# A minibinder against a Flavobacterium DUF4142 protein

The target is a DUF4142 domain-containing protein from Flavobacterium.

Target sequence: MKKILLFSLILLSYYSKAQQEPADDAPIFIIQMANARLMDKEEGRLAAGYGTTQEIRDYGNRMVKEQEMLYAELQKLAASKNITLPGVISEKKSKALQKLGELRGNKFDKKFLRMIKIDHKRDVKRFKKATEFDDKATKTFAEKYLPMIQNHLDDVKKIIG

Starting minibinder: DEEIDKLIQEFLDLLEKLEDLDDDDDDDDSPSDDDSPSSEEVKVIEEILRKMVRRLLRAMIRR

Predicted structure:
């Protein structure tokens, strides 16, 4: 009797702990991708002004618009999970933006296109992993927006040539 | 407040390390190789990030 009751209390404790823990990778994905959207928006803002071709300036304006929308969707997802987004990017990313903003002409174009390509290759990997999450809300989010991230990558690759 | 801001900065710094290891400067396809040292380092960093997320979420609940 006493051993059975103690064993039941131990099982209830494990069950309660498991139900309180979030899916391991979903909060990491949400925070990381939200910060990536902030970075891509700011890179896009620079390209909208400094890109030497209309094609690059148009891509920059698209980044500003679409990354701002996607960030808002990530805020909704985060809120549904009681996650507060930092709203800031790392010091390393801030320095990279400053250095990009000091470039002009062809040097700007090449650096911008390379930075966006690297960022979006990473983002595609992260979104693909998130389509396999146990957390349904995050999985559904990733499935919905992976095509947009893939299109951003495909388009920057076309611009690079 | 200061503690939470510090935890956020530590989390973001670790994300930067993960991104540095994951970024591919080669314009070819990105190979997946779980045997490589960088693949093992990525897994270690991801585990640390999972633990930091739990600390961050617990700290935010106390708000």
């Amino acid at each position: 009797m006493k051993k059975i009751l103690l064993f039941s209390l131990i099982l209830l404790s494990y069950y309660s702990k498991a139900q309180q823990e979030p899916a391991d990778d979903a909060p990491i994905f949400i925070i990381q991708m939200a910060n990536a959207r902030l970075m891509d928006k700011e890179e896009g803002r620079l390209a909208a002004g400094y890109g030497t071709t209309q094609e690059i300036r148009d891509y920059g304006n698209r980044m500003v618009k679409e990354q701002e929308m996607l960030y808002a969707e990530l805020q909704k997802l985060a809120a549904s999970k009681n996650i507060t987004l930092p709203g800031v990017i790392s010091e390393k990313k801030s320095k990279a933006l400053q250095k990009l903003g000091e470039l002009r002409g062809n040097k700007f174009d090449k650096k911008f296109l390379r930075m966006i390509k690297i960022d979006h290759k990473r983002d595609v990997k992260r979104f693909k992993k998130a389509t396999e999450f146990d957390d349904k809300a995050t999985k559904t989010f990733a499935e919905k927006y992976l095509p947009m991230i893939q299109n951003h990558l495909d388009d920057v690759k076309k611009i690079i040539g | 407040d200061e503690e939470i801001d510090k935890l956020i900065q530590e989390f973001l710094d670790l994300l930067e390390k993960l991104e540095d290891l994951d970024d591919d400067d080669d314009d070819d396809d990105s190979p997946s190789d779980d045997d490589s040292p960088s693949s093992e380092e990525v897994k270690v960093i991801e585990e640390i990030l999972r633990k930091m997320v739990r600390r961050l979420l617990r700290a935010m609940i106390r708000r």

Every structure and every effect on binding described here is a computational prediction, not a measurement.

## The target's T84–P86 loop and the binder's second helix

The first mutant carries I8H in the binder's first helix, and predicted binding is greatly improved. I8 rests against P86 in a target loop. Histidine keeps that contact, extends the packing to T84 and forms a hydrogen bond with the T84 backbone. An exposed loop offers polar backbone groups that isoleucine cannot satisfy, so a ring that both packs and hydrogen-bonds plausibly suits it better. Binder L12 also gains contact with target N35 and P86. This mutant becomes the parent.

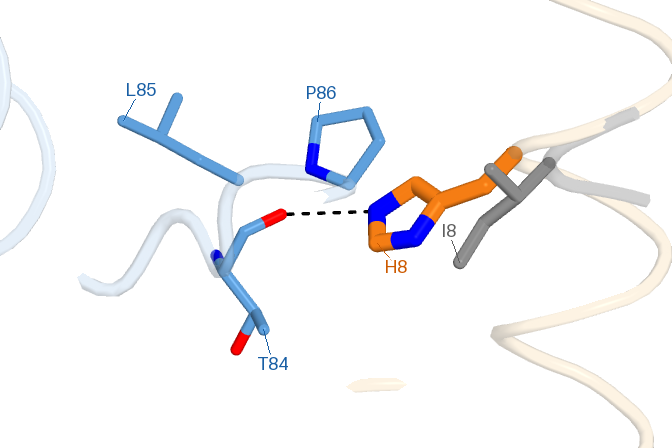
I8H beside target T84, L85 and P86, with the old side chain in gray, the new one in orange and target residues in blue. Dashes in these pictures mark polar contacts in a single prediction; the discussion ignores those that don't recur across predictions.

R50L, in the second helix, is predicted to be severely damaging. The parent's arginine lies against target D24 and forms a salt bridge with target D25, although it also sits near the like charge of K129. The mutant has no reliably placed complex to inspect, but leucine can offer the acidic pair neither charge nor hydrogen bonds, which may explain the loss.

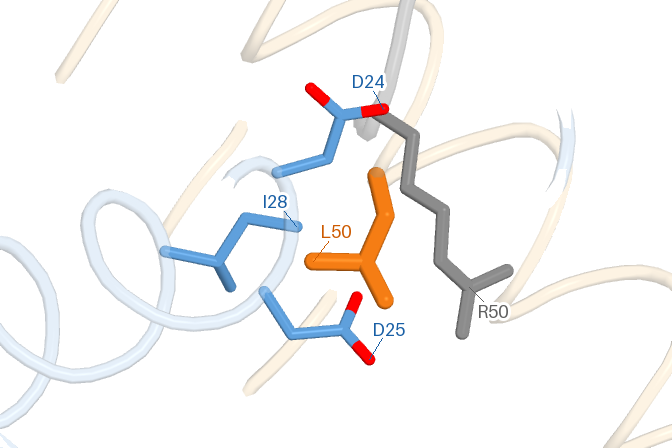
R50L overlaid on the parent's pose, with target D24, D25 and I28.

The double mutant E46P/L57I comes out far behind in the prediction. In the parent, E46 pairs with target K129, while L57 only grazes target P27 and I83. The mutant's placement is uncertain. Proline removes the charge and a backbone hydrogen-bond donor from the second helix, making it the natural suspect, but this mutant cannot separate the two mutations.

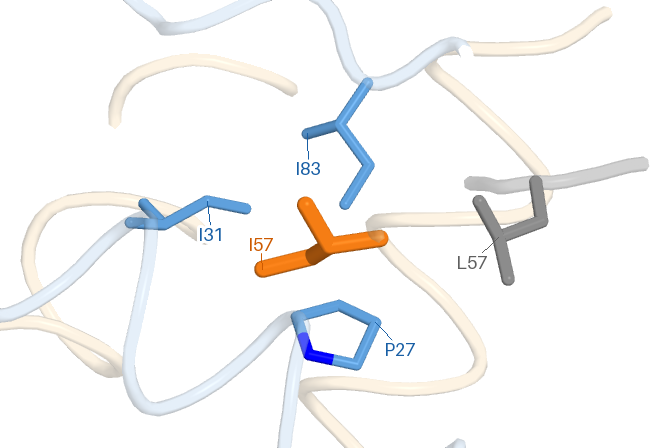
L57I from the double mutant, overlaid on the parent's pose, with target P27, I31 and I83.

## Along the first helix

With L12A, predicted binding is sharply reduced. L12 lies one helical turn from H8 and packs against target N35, P86 and S90. No convincing arrangement emerges for the mutant. A methyl group is probably too small to fill the space between the target's helix and loop that leucine occupies.

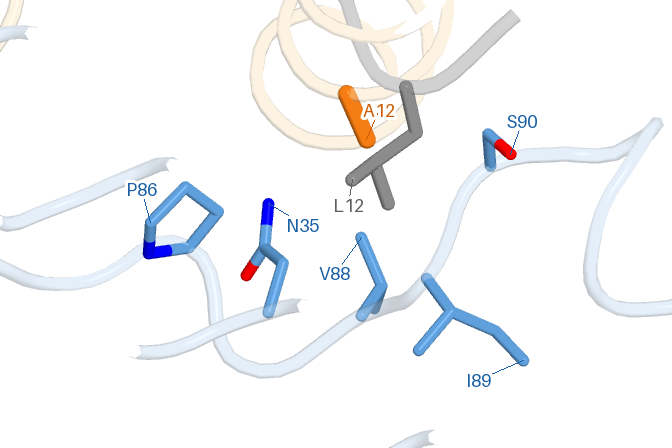
L12A with target N35, P86, V88, I89 and S90.

F11Y/E16H is predicted to destabilize the complex strongly. The parent's F11 leans on the hydrophobic target residues I28 and I31. E16 hydrogen-bonds to target S90, packs against S90 and K92, and forms a salt bridge with K93. Tyrosine could bring a hydroxyl into nonpolar surroundings, and histidine gives up the negative charge beside the lysines. Either could be responsible, and the mutant's binding mode is too uncertain to tell.

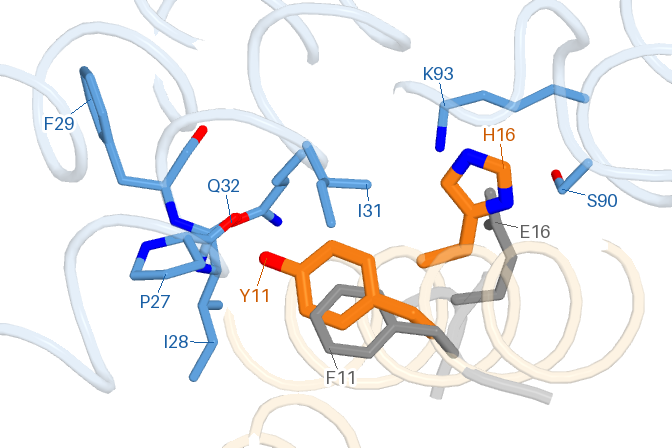
F11Y and E16H overlaid on the parent's pose, with target P27, I28, F29, I31, Q32, S90 and K93.

Predicted binding also falls steeply with L18A. L18 only brushes target Q32 and R126, so its contacts do not explain why the mutant lacks a dependable docked position. The leucine may help hold the binder's own shape near the end of the first helix. The parent still carries I8H alone.

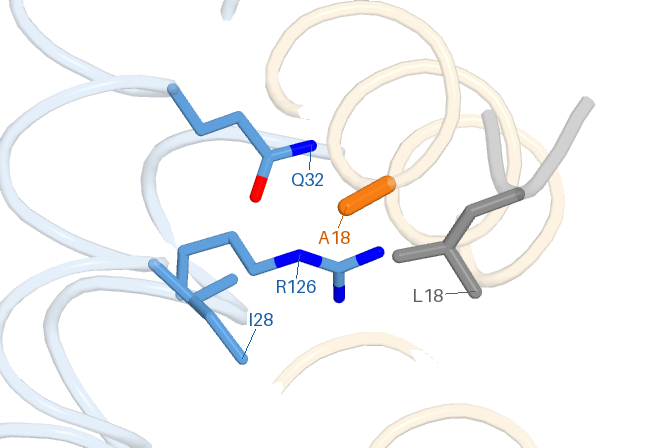
L18A overlaid on the parent's pose, with target I28, Q32 and R126.

E16D/L57I is predicted to be advantageous. The shorter aspartate preserves the hydrogen bond to target S90, the packing on K92 and the salt bridge with K93, although neither it nor binder L12 now packs on S90. On the second helix, I57 settles against target P27, which leucine hardly reached. Retained charge and closer nonpolar packing could account for the result, but neither mutation can be credited alone. Since isoleucine is acceptable here, proline looks more likely to have caused the loss in E46P/L57I. Both mutations pass into the new parent.

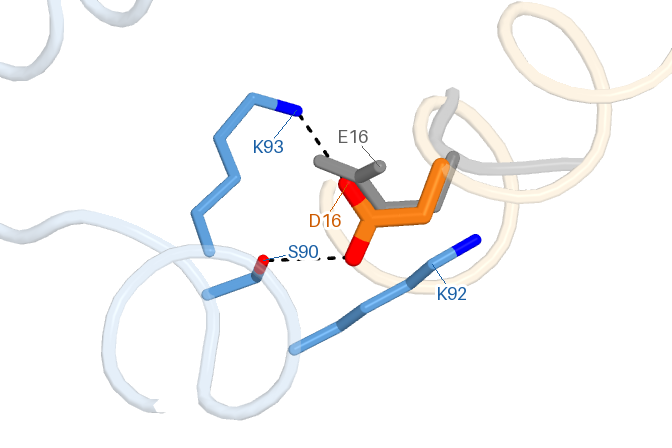
E16D from the double mutant, with target S90, K92 and K93.

For E10K, the prediction is heavily unfavorable. E10 has no persistent contact with the target, and the mutant cannot be positioned with confidence, so local contacts give no explanation. Reversing the charge might disturb the binder's helix or weaken its general attraction to a lysine- and arginine-rich site.

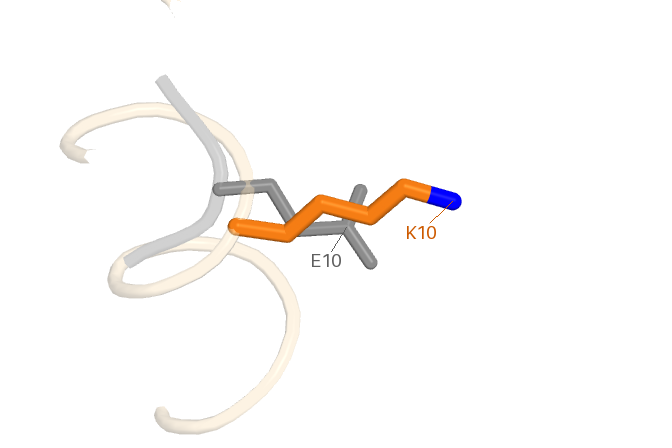
E10K, with no target residue close enough to be drawn.

F11I comes out ahead in the prediction. Phenylalanine packs on target I28 and I31, whereas isoleucine makes only glancing contact with I31. The gains appear elsewhere: binder H8 reaches target L85, L12 regains S90, and V53 packs on I31, while M60 loses its packing on I83. A smaller hydrophobic side chain may let both helices seat more snugly, so fewer contacts at the mutated position need not mean a poorer modelled fit. F11I joins I8H, E16D and L57I in the parent.

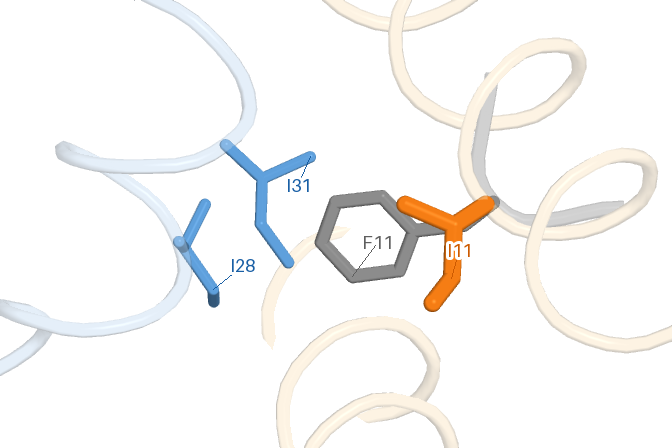
F11I with target I28 and I31.

## The rim and the charged surfaces

M60H, near the end of the second helix, is predicted to be tolerated. Methionine just skims target N82 and T84, while histidine packs on N82 and hydrogen-bonds to T84. Elsewhere, binder I4 gains contact with T84 and binder D27 loses its salt bridge with target K157. These changes may offset one another, or a hydrogen bond at this edge may be worth little in competition with water. The parent keeps methionine.

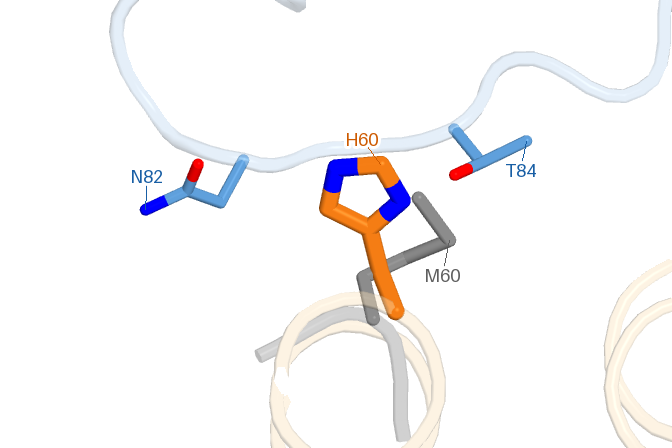
M60H with target N82 and T84.

Predicted binding is essentially unchanged by D22E. Both acids form a salt bridge with target R126, whose long, flexible side chain can presumably accommodate the extra methylene group. The mutation is not adopted.

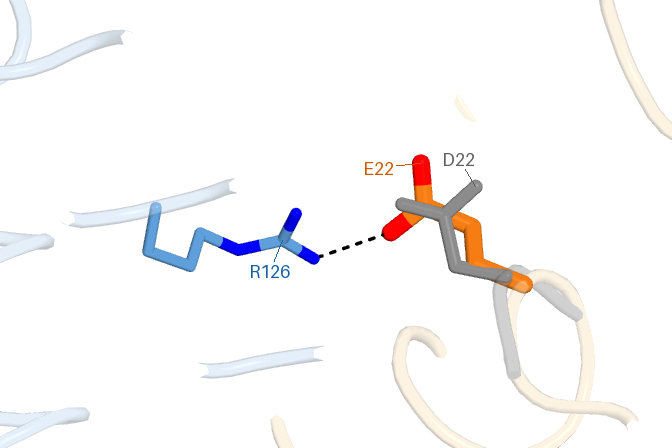
D22E with target R126.

E46I is predicted to be about neutral. In the present parent, E46 no longer pairs with target K129 and has only marginal contact with I28. Isoleucine lightly touches target D25 and I28, and the binder's D27 again loses K157. Position 46 thus seems not to need a charge, consistent with proline having harmed the helix itself. Glutamate stays.

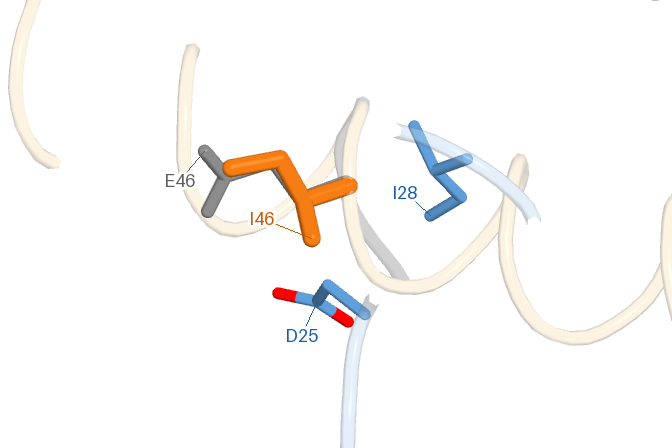
E46I with target D25 and I28.

D20N comes out level with the parent in the prediction. The salt bridge from D20 to target K92 gives way to a faint contact from the neutral amide. That ion pair appears dispensable, perhaps because it is exposed to water and binder D16 still lies against K92. The parent remains the same.

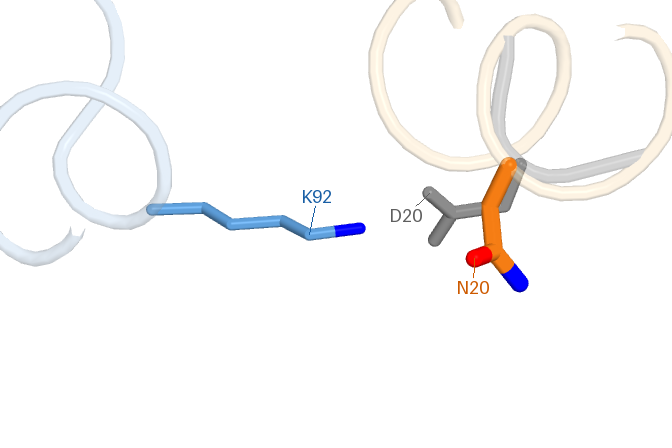
D20N with target K92.

The pair E19D/D27E leaves predicted binding about where it was. Binder E19 hydrogen-bonds to target Q32 and forms salt bridges with K93 and R122. Aspartate loses the hydrogen bond but keeps those bridges and adds one to R126. In the binder's loop, E27 has no lasting contact in place of the D27 bridge to K157. Binder L15 gains target I31, while binder D23 and D25 lose their packing on I118. Gains and losses may cancel, and neither mutation is carried forward.

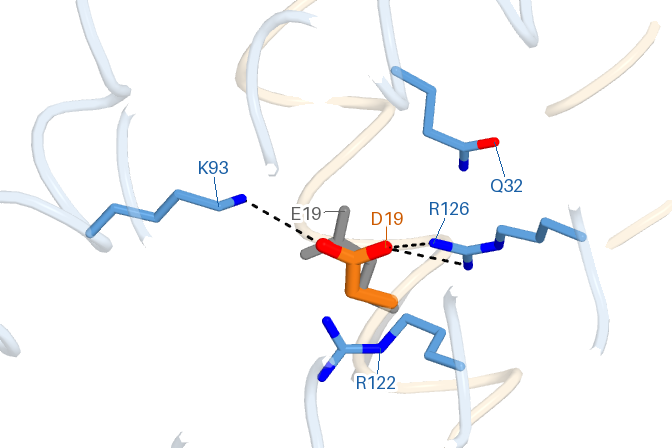
E19D from the double mutant, with target Q32, K93, R122 and R126.

L12E/R50Q is predicted to be highly damaging. E12 still packs on target P86 and S90 but loses N35, and it places a carboxylate where leucine provides a nonpolar surface. Q50 exchanges the salt bridge with target D25 for hydrogen bonds to D25 and the D24 backbone, and packs on D24 and I28. The blame cannot be divided, but the result agrees with L12A and R50L: position 12 seems to need hydrophobic bulk and position 50 a positive charge. The mutant is set aside.

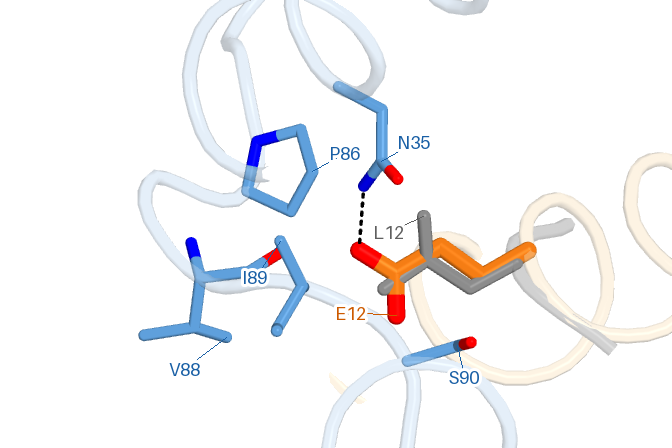
L12E from the double mutant, with target N35, P86, V88, I89 and S90.

E41Q makes no appreciable difference to predicted binding. Neither glutamate nor glutamine at this second-helix position engages the target steadily, so removing the charge probably has little to disturb. The parent is retained.

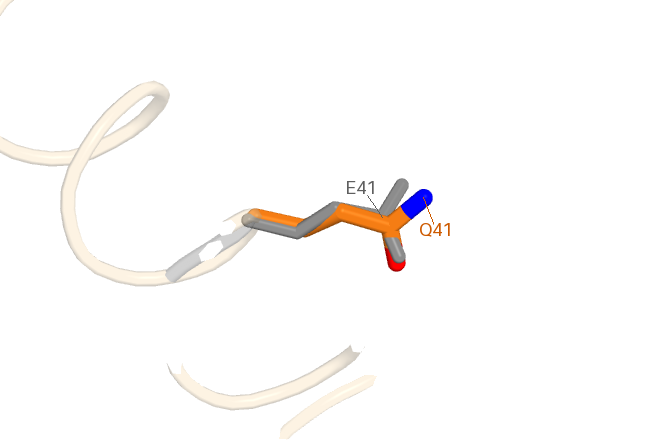
E41Q, with no target residue near enough to be shown.

## The interface as a whole

The best design is I8H/F11I/E16D/L57I. Its predicted binding is far better than that of the starting design, and its interface is modelled with confidence.

Final minibinder: DEEIDKLHQEILDLLDKLEDLDDDDDDDDSPSDDDSPSSEEVKVIEEILRKMVRRLIRAMIRR

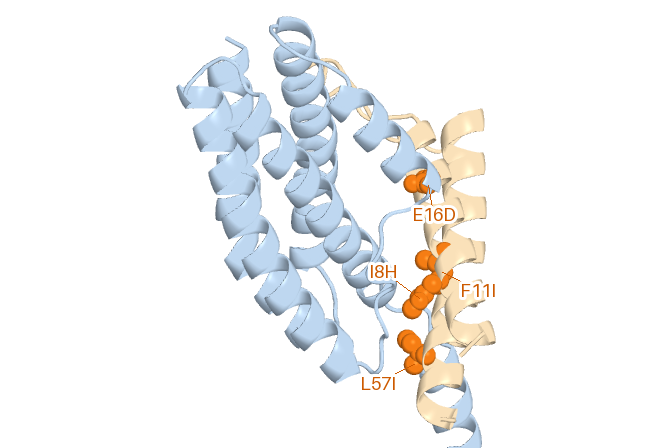
The final complex, with the target in pale blue, the binder in pale orange and the side chains that differ from the start as orange spheres.

The predictions favor a first helix that meets the target's T84–P86 loop with histidine at position 8, combining packing with a backbone hydrogen bond, and with leucine at position 12, between N35, P86 and S90. At position 11, beside target I31, they prefer isoleucine to phenylalanine. On the second helix, binder L49, V53 and I57 cover the nonpolar surface of target P27, I28, I31 and I83, although I57 is supported only in combination with D16.

Around this packing, the favored designs match the target's charges. They place acids at binder positions 16, 19 and 22, facing K93, R122 and R126, and an acidic loop along R114, I118 and K121. Arginine at position 50 answers target D25. There is latitude in the length of the acids at 19 and 22, and the substitutions D20N, E41Q, E46I and M60H have little predicted effect.

The predictions argue against shrinking L12 or L18, replacing R50 with leucine, or reversing the charge of E10, even though L18 and E10 contribute little or no direct contact. On the weaker evidence of double mutants, they also discourage proline at 46, tyrosine at 11 together with histidine at 16, and glutamate at 12 together with glutamine at 50.